Q: The target is a phage protein: MTNLYDETVEILEIHDKTIADIEYIGSSETKINTNKALELMKKTNYHSGYGGQEIADNLMIKGNGFIMTRGEYDGSEWWDYMQTDPSLPQVERDVKSFKTNRGWDSLEGINGLEDTKND

The starting antibody Fv, numbered sequentially along each of its heavy (HC) and light (LC) chains, is: VH: QVQLQQSGPRLVRPSQTLSLTCAISGDSVSAEYTSWTWIRQSPSRGLEWLGYTFYHIIWYDDYAVSVKSRITVNPDTSRNQFTLQLNSVTPEDTALYYCARRKTEDLGESGVPNYWGQGTLVTVSS VL: QSALTQPASVSGSPGQSITISCTGTSSDIGDYDYVSWYQQHPDKAPKVLLYEVSKRASGVSSRFSGSKSGNTASLTISGLQAEDQADYHCSSINDEKELVFGGGTKLTVL

A model of the two together, with the target as the first chain:
Amino acid sequence: MTNLYDETVEILEIHDKTIADIEYIGSSETKINTNKALELMKKTNYHSGYGGQEIADNLMIKGNGFIMTRGEYDGSEWWDYMQTDPSLPQVERDVKSFKTNRGWDSLEGINGLEDTKND
Amino acid sequence: QVQLQQSGPRLVRPSQTLSLTCAISGDSVSAEYTSWTWIRQSPSRGLEWLGYTFYHIIWYDDYAVSVKSRITVNPDTSRNQFTLQLNSVTPEDTALYYCARRKTEDLGESGVPNYWGQGTLVTVSS
Amino acid sequence: QSALTQPASVSGSPGQSITISCTGTSSDIGDYDYVSWYQQHPDKAPKVLLYEVSKRASGVSSRFSGSKSGNTASLTISGLQAEDQADYHCSSINDEKELVFGGGTKLTVL
Repeated sequence: MTNLYDETVEILEIHDKTIADIEYIGSSETKINTNKALELMKKTNYHSGYGGQEIADNLMIKGNGFIMTRGEYDGSEWWDYMQTDPSLPQVERDVKSFKTNRGWDSLEGINGLEDTKND
Repeated sequence: QVQLQQSGPRLVRPSQTLSLTCAISGDSVSAEYTSWTWIRQSPSRGLEWLGYTFYHIIWYDDYAVSVKSRITVNPDTSRNQFTLQLNSVTPEDTALYYCARRKTEDLGESGVPNYWGQGTLVTVSS
Repeated sequence: QSALTQPASVSGSPGQSITISCTGTSSDIGDYDYVSWYQQHPDKAPKVLLYEVSKRASGVSSRFSGSKSGNTASLTISGLQAEDQADYHCSSINDEKELVFGGGTKLTVL
């Protein structure tokens, strides 16, 4: 049994966010008062595996630099999380390829680019 | 090829904790769209689903109501395995215990366990 | 005390067809298409035969077929062979999102 509020807190914490960072709860069609929505989420328990999706499939949360949407696959369901304001490097780097024969490699690994400056 | 290898004690005394391990080869315990399940079989109750865990950003789990207060399923990514803990066992917990993998690619949208471990017969007796 | 009801045993002769029933409620079977069937030989783990009522798992003979009517699902085995002698289980996913099983049916091939 998954509690929707506890799930939300855990997802936010992994991404260094808190409940205070939430600005919107609802759907693209419906806005809910944030405090009332949070109280309803505390009372919402659901089964995250097997069977059909129980949580409203268009429920979303938006906040400072993120959006959360409901993901589902084969009767399992969860929160997905997308960062909407990534910090991006300003200095351009030369790359030779986007592709490698090795598989499962990063842009930096493919091109021998290592980040030694962020500290 | 996916393989599930079970280990754990065959005899447990009443009131103790039953602990079983399922080691995974050919897949990852944190694989997407995959759940890891414990099922037991006894002559009196047949097959019984006990619980599962799966990973998507965080770990999710659910347990059968009959054992919910006593059970935990724990993934271990460093050892690529998952465990069953069943607390406060009684003779009614005597059964053949299976671990199993549910992965929808193999069986479509119904999502049933499609790879099973070899089974571990656990007797709860003094 | 299984959630789903199966006959305890069935028998047939080589070459014949047999049917094993699996009965639940609307919340177990009737409202959904989550019925699966498993074959279990002695000292072996169950093997999935059918899922979603009638779909055969990879490598399963077309002699195995499934159907559902109301709250009852059926497994039919045609052209019985000696190696079909085994225990057969049904399962479903109910309104409570639990995977529930029948009590099992022992098939004897005479």

All structures and binding effects here are computed, not measured. What happens in round 1, with HC G111I and LC K97W?

A: HC Gly111 only grazes target Tyr50 and Asp74. LC Lys97 lies against target His47, Tyr50, Gly51 and Glu54 and hydrogen-bonds to the Gly52 backbone. The pair ranks far worse than the start, which remains the running best. No reliable pose emerges. The added bulk may not fit, but neither mutation can be blamed individually.

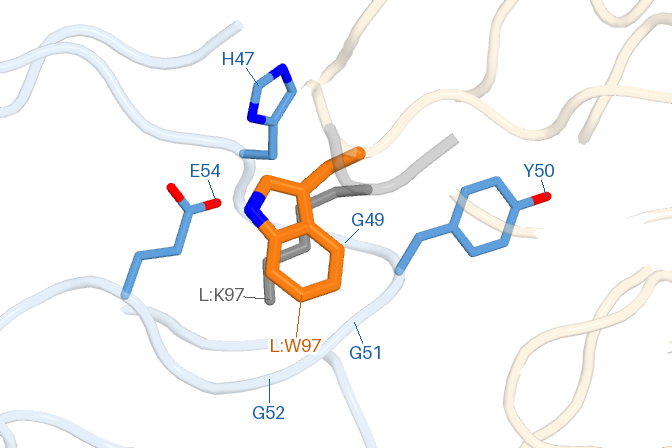
LC K97W beside target His47, Tyr50 and Glu54, with the old side chain gray, the new one orange and target residues blue. The close-ups each come from a single predicted structure, whose polar contacts are dashed; the text goes by what most predictions agree on, which may be fewer bonds.

Q: What about HC I58R and HC E109R in round 2?

A: HC Ile58 rests on the target helix at Glu10, Ile11 and Ile14, while HC Glu109 brushes target Asp74. The variant ranks about level with the start and is not kept. HC Arg58 forms a salt bridge to target Glu10 but leaves Ile14. HC Arg109 gains a salt bridge to target Glu72, a backbone hydrogen bond with Gly51 and packing on Asp74. The cost of stripping water from these charges may offset the gains.

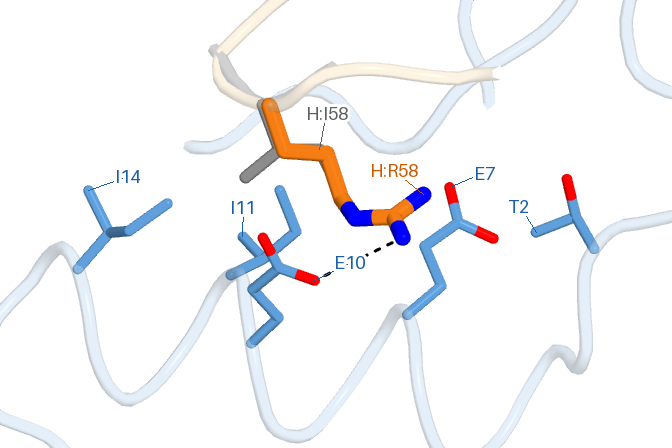
HC I58R with target Glu10, Ile11 and Ile14.

Q: Round 3 is HC Y60R. What does that tyrosine touch?

A: HC Tyr60 sits against target Thr2, Glu7, Ser48 and Trp78, hydrogen-bonding to Glu7 and the Trp79 backbone. The calculation strongly disfavors replacing it, so the start stays. The complex cannot be placed with confidence, suggesting that a flexible, charged chain is a poor substitute for this ring and its hydroxyl.

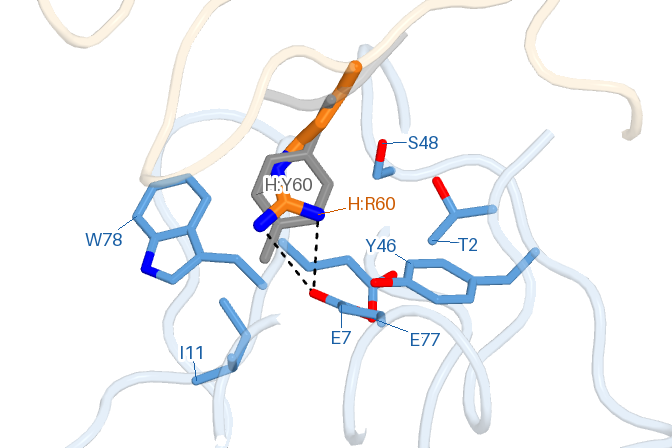
HC Y60R among target Thr2, Glu7, Ser48 and Trp78.

Q: And HC E109G in round 4?

A: HC Glu109 has only marginal contact with target Asp74. The ranking is essentially unchanged, and the start is retained. The glycine backbone hydrogen-bonds to target Asp74 and LC Ile93 reaches target Gly51, but LC Lys97 loses its bond to target Gly52. These shifts may cancel.

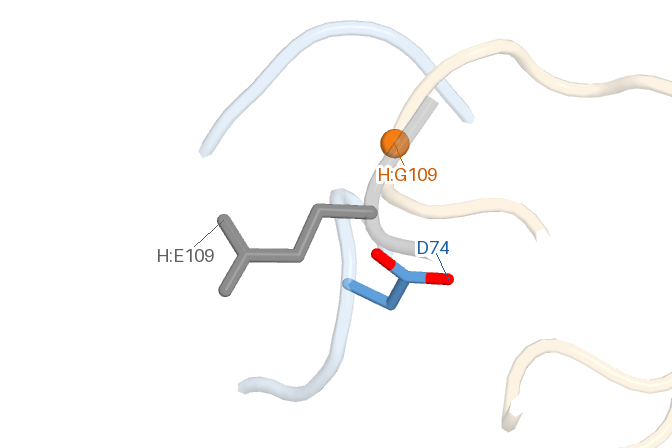
HC E109G next to target Asp74.

Q: How does HC R102K fare in round 5?

A: HC Arg102 leans on target Tyr50, forms a salt bridge with Asp74, and hydrogen-bonds to Ser76 and the Asp74 backbone. Lysine ranks better and enters the running best. It gives up the salt bridge here, keeps the rest and adds a hydrogen bond to the target Gly49 backbone, while the HC Gly111 backbone bonds to target Asp74. Its compact charged tip may fit better between these target loops.

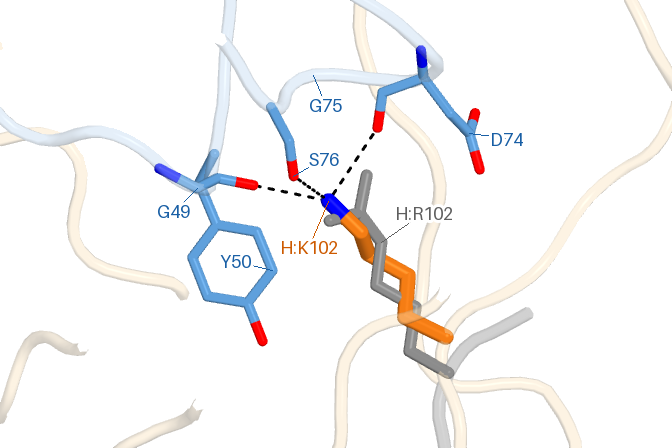
HC R102K with target Gly49, Tyr50, Asp74 and Ser76.

Q: What does LC L99K do in round 6?

A: LC Leu99 packs against target Tyr50. The mutation roughly ties with the running best and is left out. Lysine hardly reaches that ring, and the bonds gained in round 5 disappear. However, HC Tyr52 now hydrogen-bonds to target Ser48, and HC Glu109 pairs backbones with target Gly51, which may compensate.

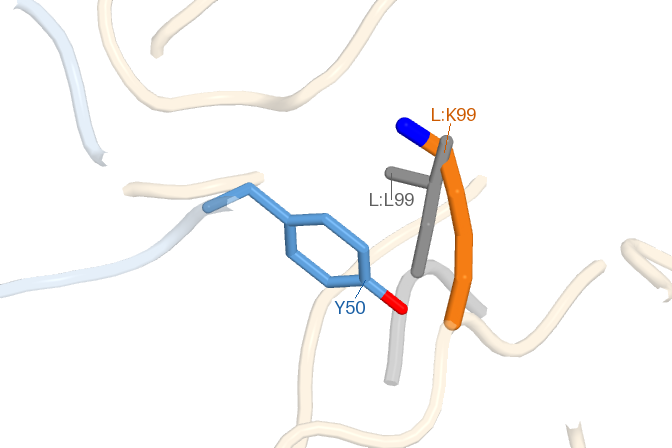
LC L99K beside target Tyr50.

Q: Round 7 pairs HC I57S with HC E109P. What follows?

A: HC Ile57 contacts target Ile11, Ile14 and Asp80, and HC Glu109 at this stage shares a backbone hydrogen bond with target Gly75. The calculation favors the pair, and both carry forward. Yet serine only skims target Ile11 and Ile14, and proline scarcely meets Asp74. The contacts do not explain the gain or show which mutation supplies it.

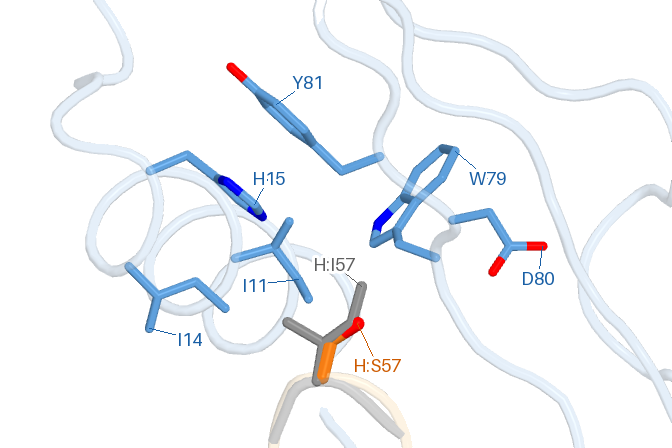
HC I57S near target Ile11, Ile14 and Asp80.

Q: What of HC Y33W with HC F54S in round 8?

A: HC Tyr33 lies on target Tyr73 and Trp78, and HC Phe54 on target Ser48 and Ser76. This variant ranks worse and is dropped. Tryptophan keeps the same partners, but serine makes no lasting contact. Hydrogen bonds also vanish from HC His56 to target Asp80 and from HC Lys102 to the target Gly49 and Asp74 backbones. Losing the phenyl ring is a plausible cause, though it is not tested alone.

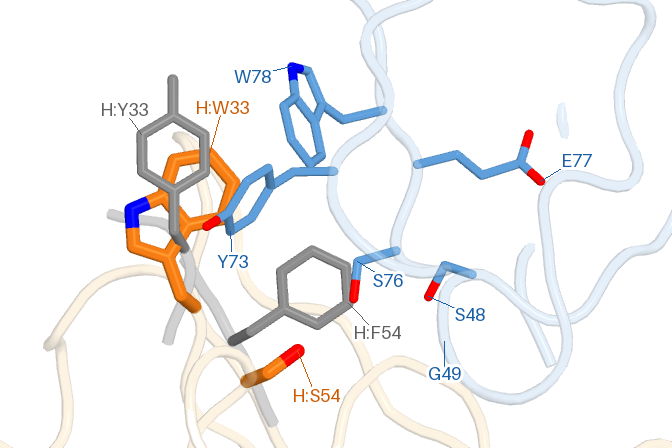
HC Y33W and HC F54S with target Ser48, Tyr73, Ser76 and Trp78.

Q: How do HC P109G and HC P113F rank in round 9?

A: Both prolines are peripheral, HC Pro109 grazing target Asp74 and HC Pro113 grazing target Tyr50. The combination is disfavored, so both stay. The glycine backbone bonds to target Asp74 and HC Leu107 meets target Tyr73, but phenylalanine adds little contact. HC Lys102 again loses its bonds to the target backbone, which may outweigh the additions.

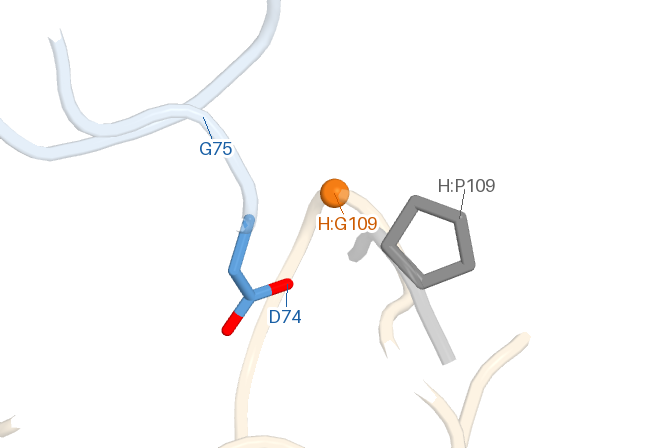
HC P109G by target Asp74 and Gly75.

Q: And HC P113F alone, in round 10?

A: It replaces the same proline at the edge of target Tyr50. It too ranks worse than the running best and is discarded. The new ring still hardly touches target Tyr50, while HC Phe54 parts from target Ser76, HC His56 loses its bond to target Asp80, and HC Lys102 its bond to target Gly49. Proline probably helps shape the HC CDR3 loop, and its loss could also account for round 9.

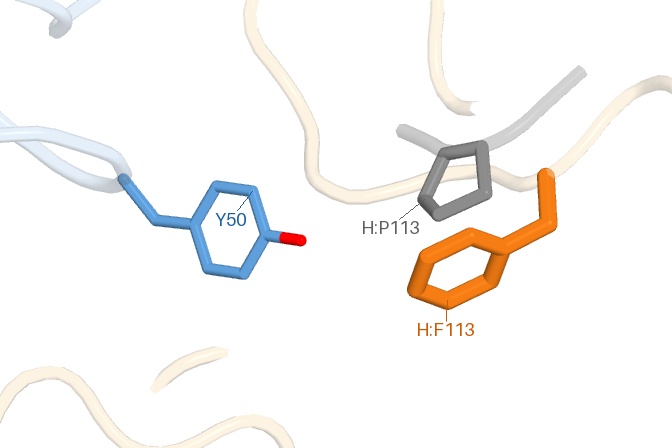
HC P113F near target Tyr50.

Q: Round 11 combines HC P113F with LC L99K. What is the result?

A: Both original residues border target Tyr50, the proline loosely and the leucine closely. The calculation disfavors the pair, and neither is kept. Each replacement only brushes that tyrosine. HC Pro109 and LC Lys97 gain contact with target Gly51, but HC Gly111 loses its bond to target Asp74. Lysine apparently does not offset the cost of HC P113F.

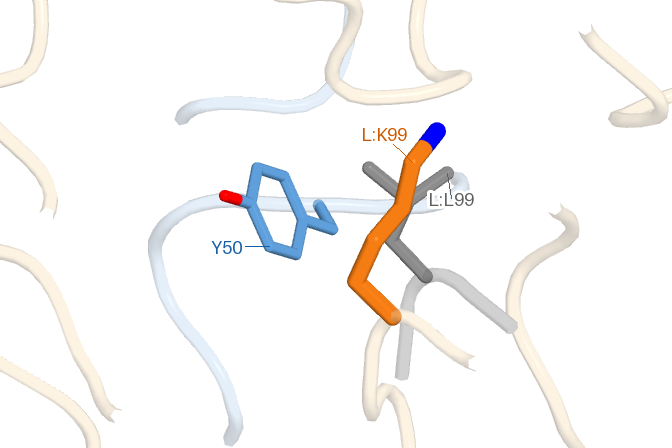
LC L99K and target Tyr50.

Q: What happens with HC Y52A and HC I58L in round 12?

A: HC Tyr52 covers target Gly49 and Tyr50 and hydrogen-bonds to the Gly49 backbone. HC Ile58 lines target Glu7, Glu10, Ile11 and Ile14. The variant ranks far worse, leaving the running best in place. Leucine retains those helix contacts, whereas alanine barely reaches target Tyr50. Hydrogen bonds from HC His56 to target Asp80 and HC Asp62 to target His47 also go. The missing tyrosine is the likelier cause, though the pairing leaves that unproven.

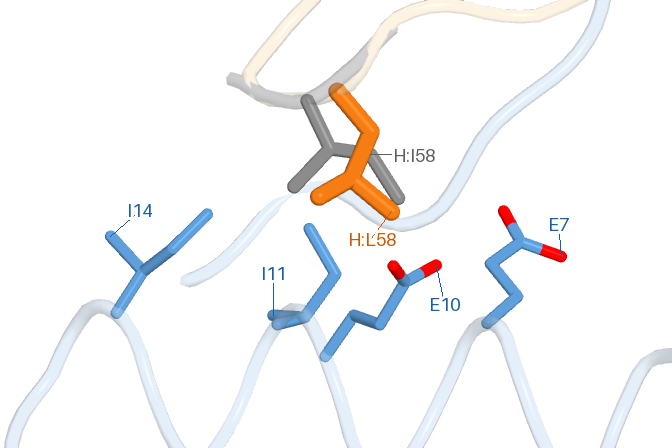
HC I58L along target Glu7, Glu10, Ile11 and Ile14.

Q: And HC E105R in round 13?

A: HC Glu105, in CDR3, has no persistent contact with the target. The charge reversal is disfavored and is not adopted. Arginine finds no steady partner either, so the contacts offer no explanation.

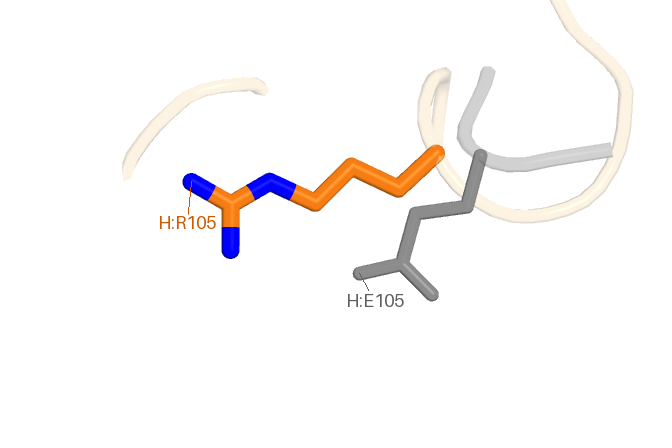
HC E105R, with no target residue close enough to draw.

Q: Round 14 brings HC K103S and HC P109G. How do they do?

A: HC Lys103 has no stable target partner, and HC Pro109 just grazes target Asp74. The pair ranks better and becomes the running best. Serine only brushes target Asp74, but the glycine backbone hydrogen-bonds to target Gly51 and Asp74. The HC Thr104 and Asp106 backbones now bond to target Tyr73, while HC Lys102 releases the target Gly49 and Asp74 backbones. The loop seems to settle differently. Glycine at HC 109 brings no improvement in round 4, so any benefit from it may depend on its neighbors.

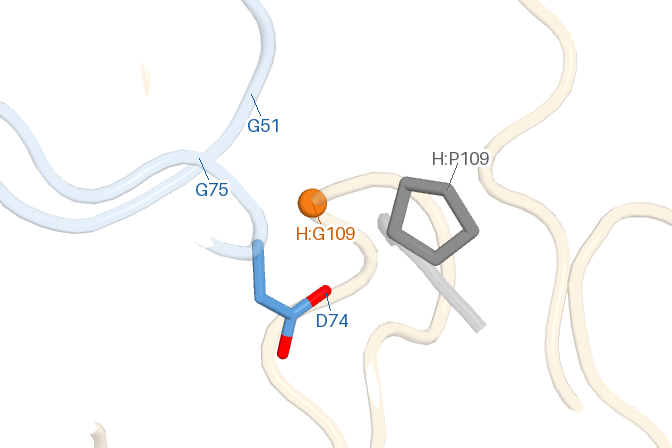
HC P109G with target Gly51, Asp74 and Gly75, the old binder overlaid on the new pose.

Q: What does LC I93T do in round 15?

A: LC Ile93 presses against target Tyr50. Threonine is strongly disfavored by the calculation, so isoleucine stays. The new residue touches target Tyr50 and Gly51, while HC Lys102 trades the salt bridge it now has with target Asp74 for a hydrogen bond to Ser76. A smaller, more polar side chain probably supports the tyrosine ring less well, though the contacts hardly explain so large a drop.

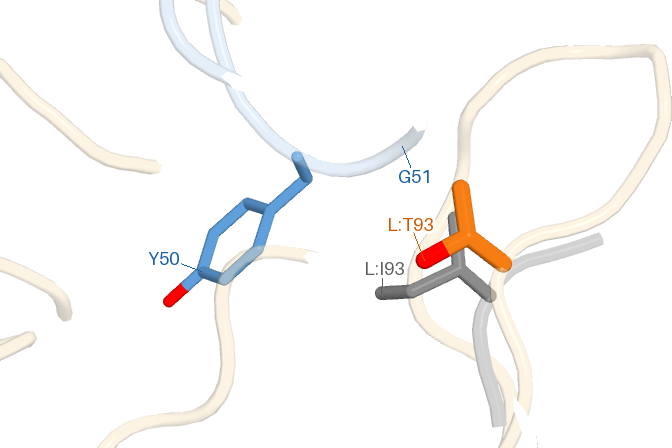
LC I93T beside target Tyr50 and Gly51.

Q: Which design ranks best overall?

A: The round 14 design, which ranks far better than the start and has a confidently predicted interface. It differs from the start by HC I57S, R102K, K103S and E109G, and its sequence is: VH: QVQLQQSGPRLVRPSQTLSLTCAISGDSVSAEYTSWTWIRQSPSRGLEWLGYTFYHSIWYDDYAVSVKSRITVNPDTSRNQFTLQLNSVTPEDTALYYCARKSTEDLGGSGVPNYWGQGTLVTVSS VL: QSALTQPASVSGSPGQSITISCTGTSSDIGDYDYVSWYQQHPDKAPKVLLYEVSKRASGVSSRFSGSKSGNTASLTISGLQAEDQADYHCSSINDEKELVFGGGTKLTVL

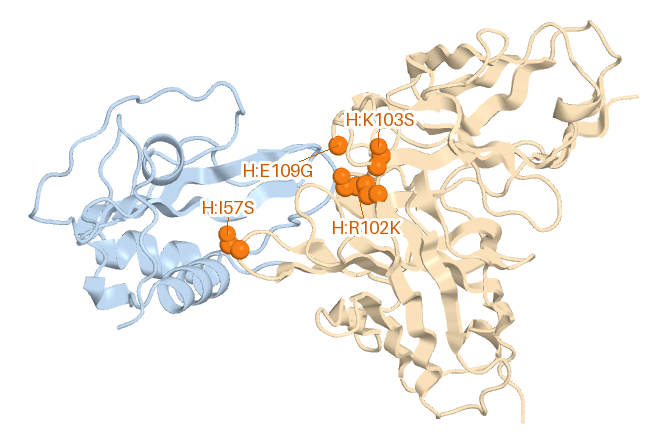
The whole final complex, with the target pale blue, the binder pale orange and side chains that differ from the start as orange spheres.

Q: What does this target want from a binder?

A: The predictions favor an aromatic and aliphatic cradle for target Tyr50, formed by HC Trp49, Tyr52 and Lys102 with LC Ile93 and Leu99, although LC 99 tolerates lysine. They favor rings around target Trp78, supplied by HC Tyr33, His56 and Tyr60, the last also hydrogen-bonding to target Glu7. At target Tyr73 and Asp74, they favor backbone hydrogen bonds from HC CDR3, with lysine preferred to arginine at HC 102. The target helix seems more permissive, since variants with serine at HC 57 or arginine at HC 58 hold up.

The calculation disfavors arginine at HC 60 or 105, threonine at LC 93 and phenylalanine at HC 113. On the weaker evidence of paired mutations, it also argues against shrinking HC Tyr52 or Phe54 and against adding bulk at HC Gly111 or LC Lys97.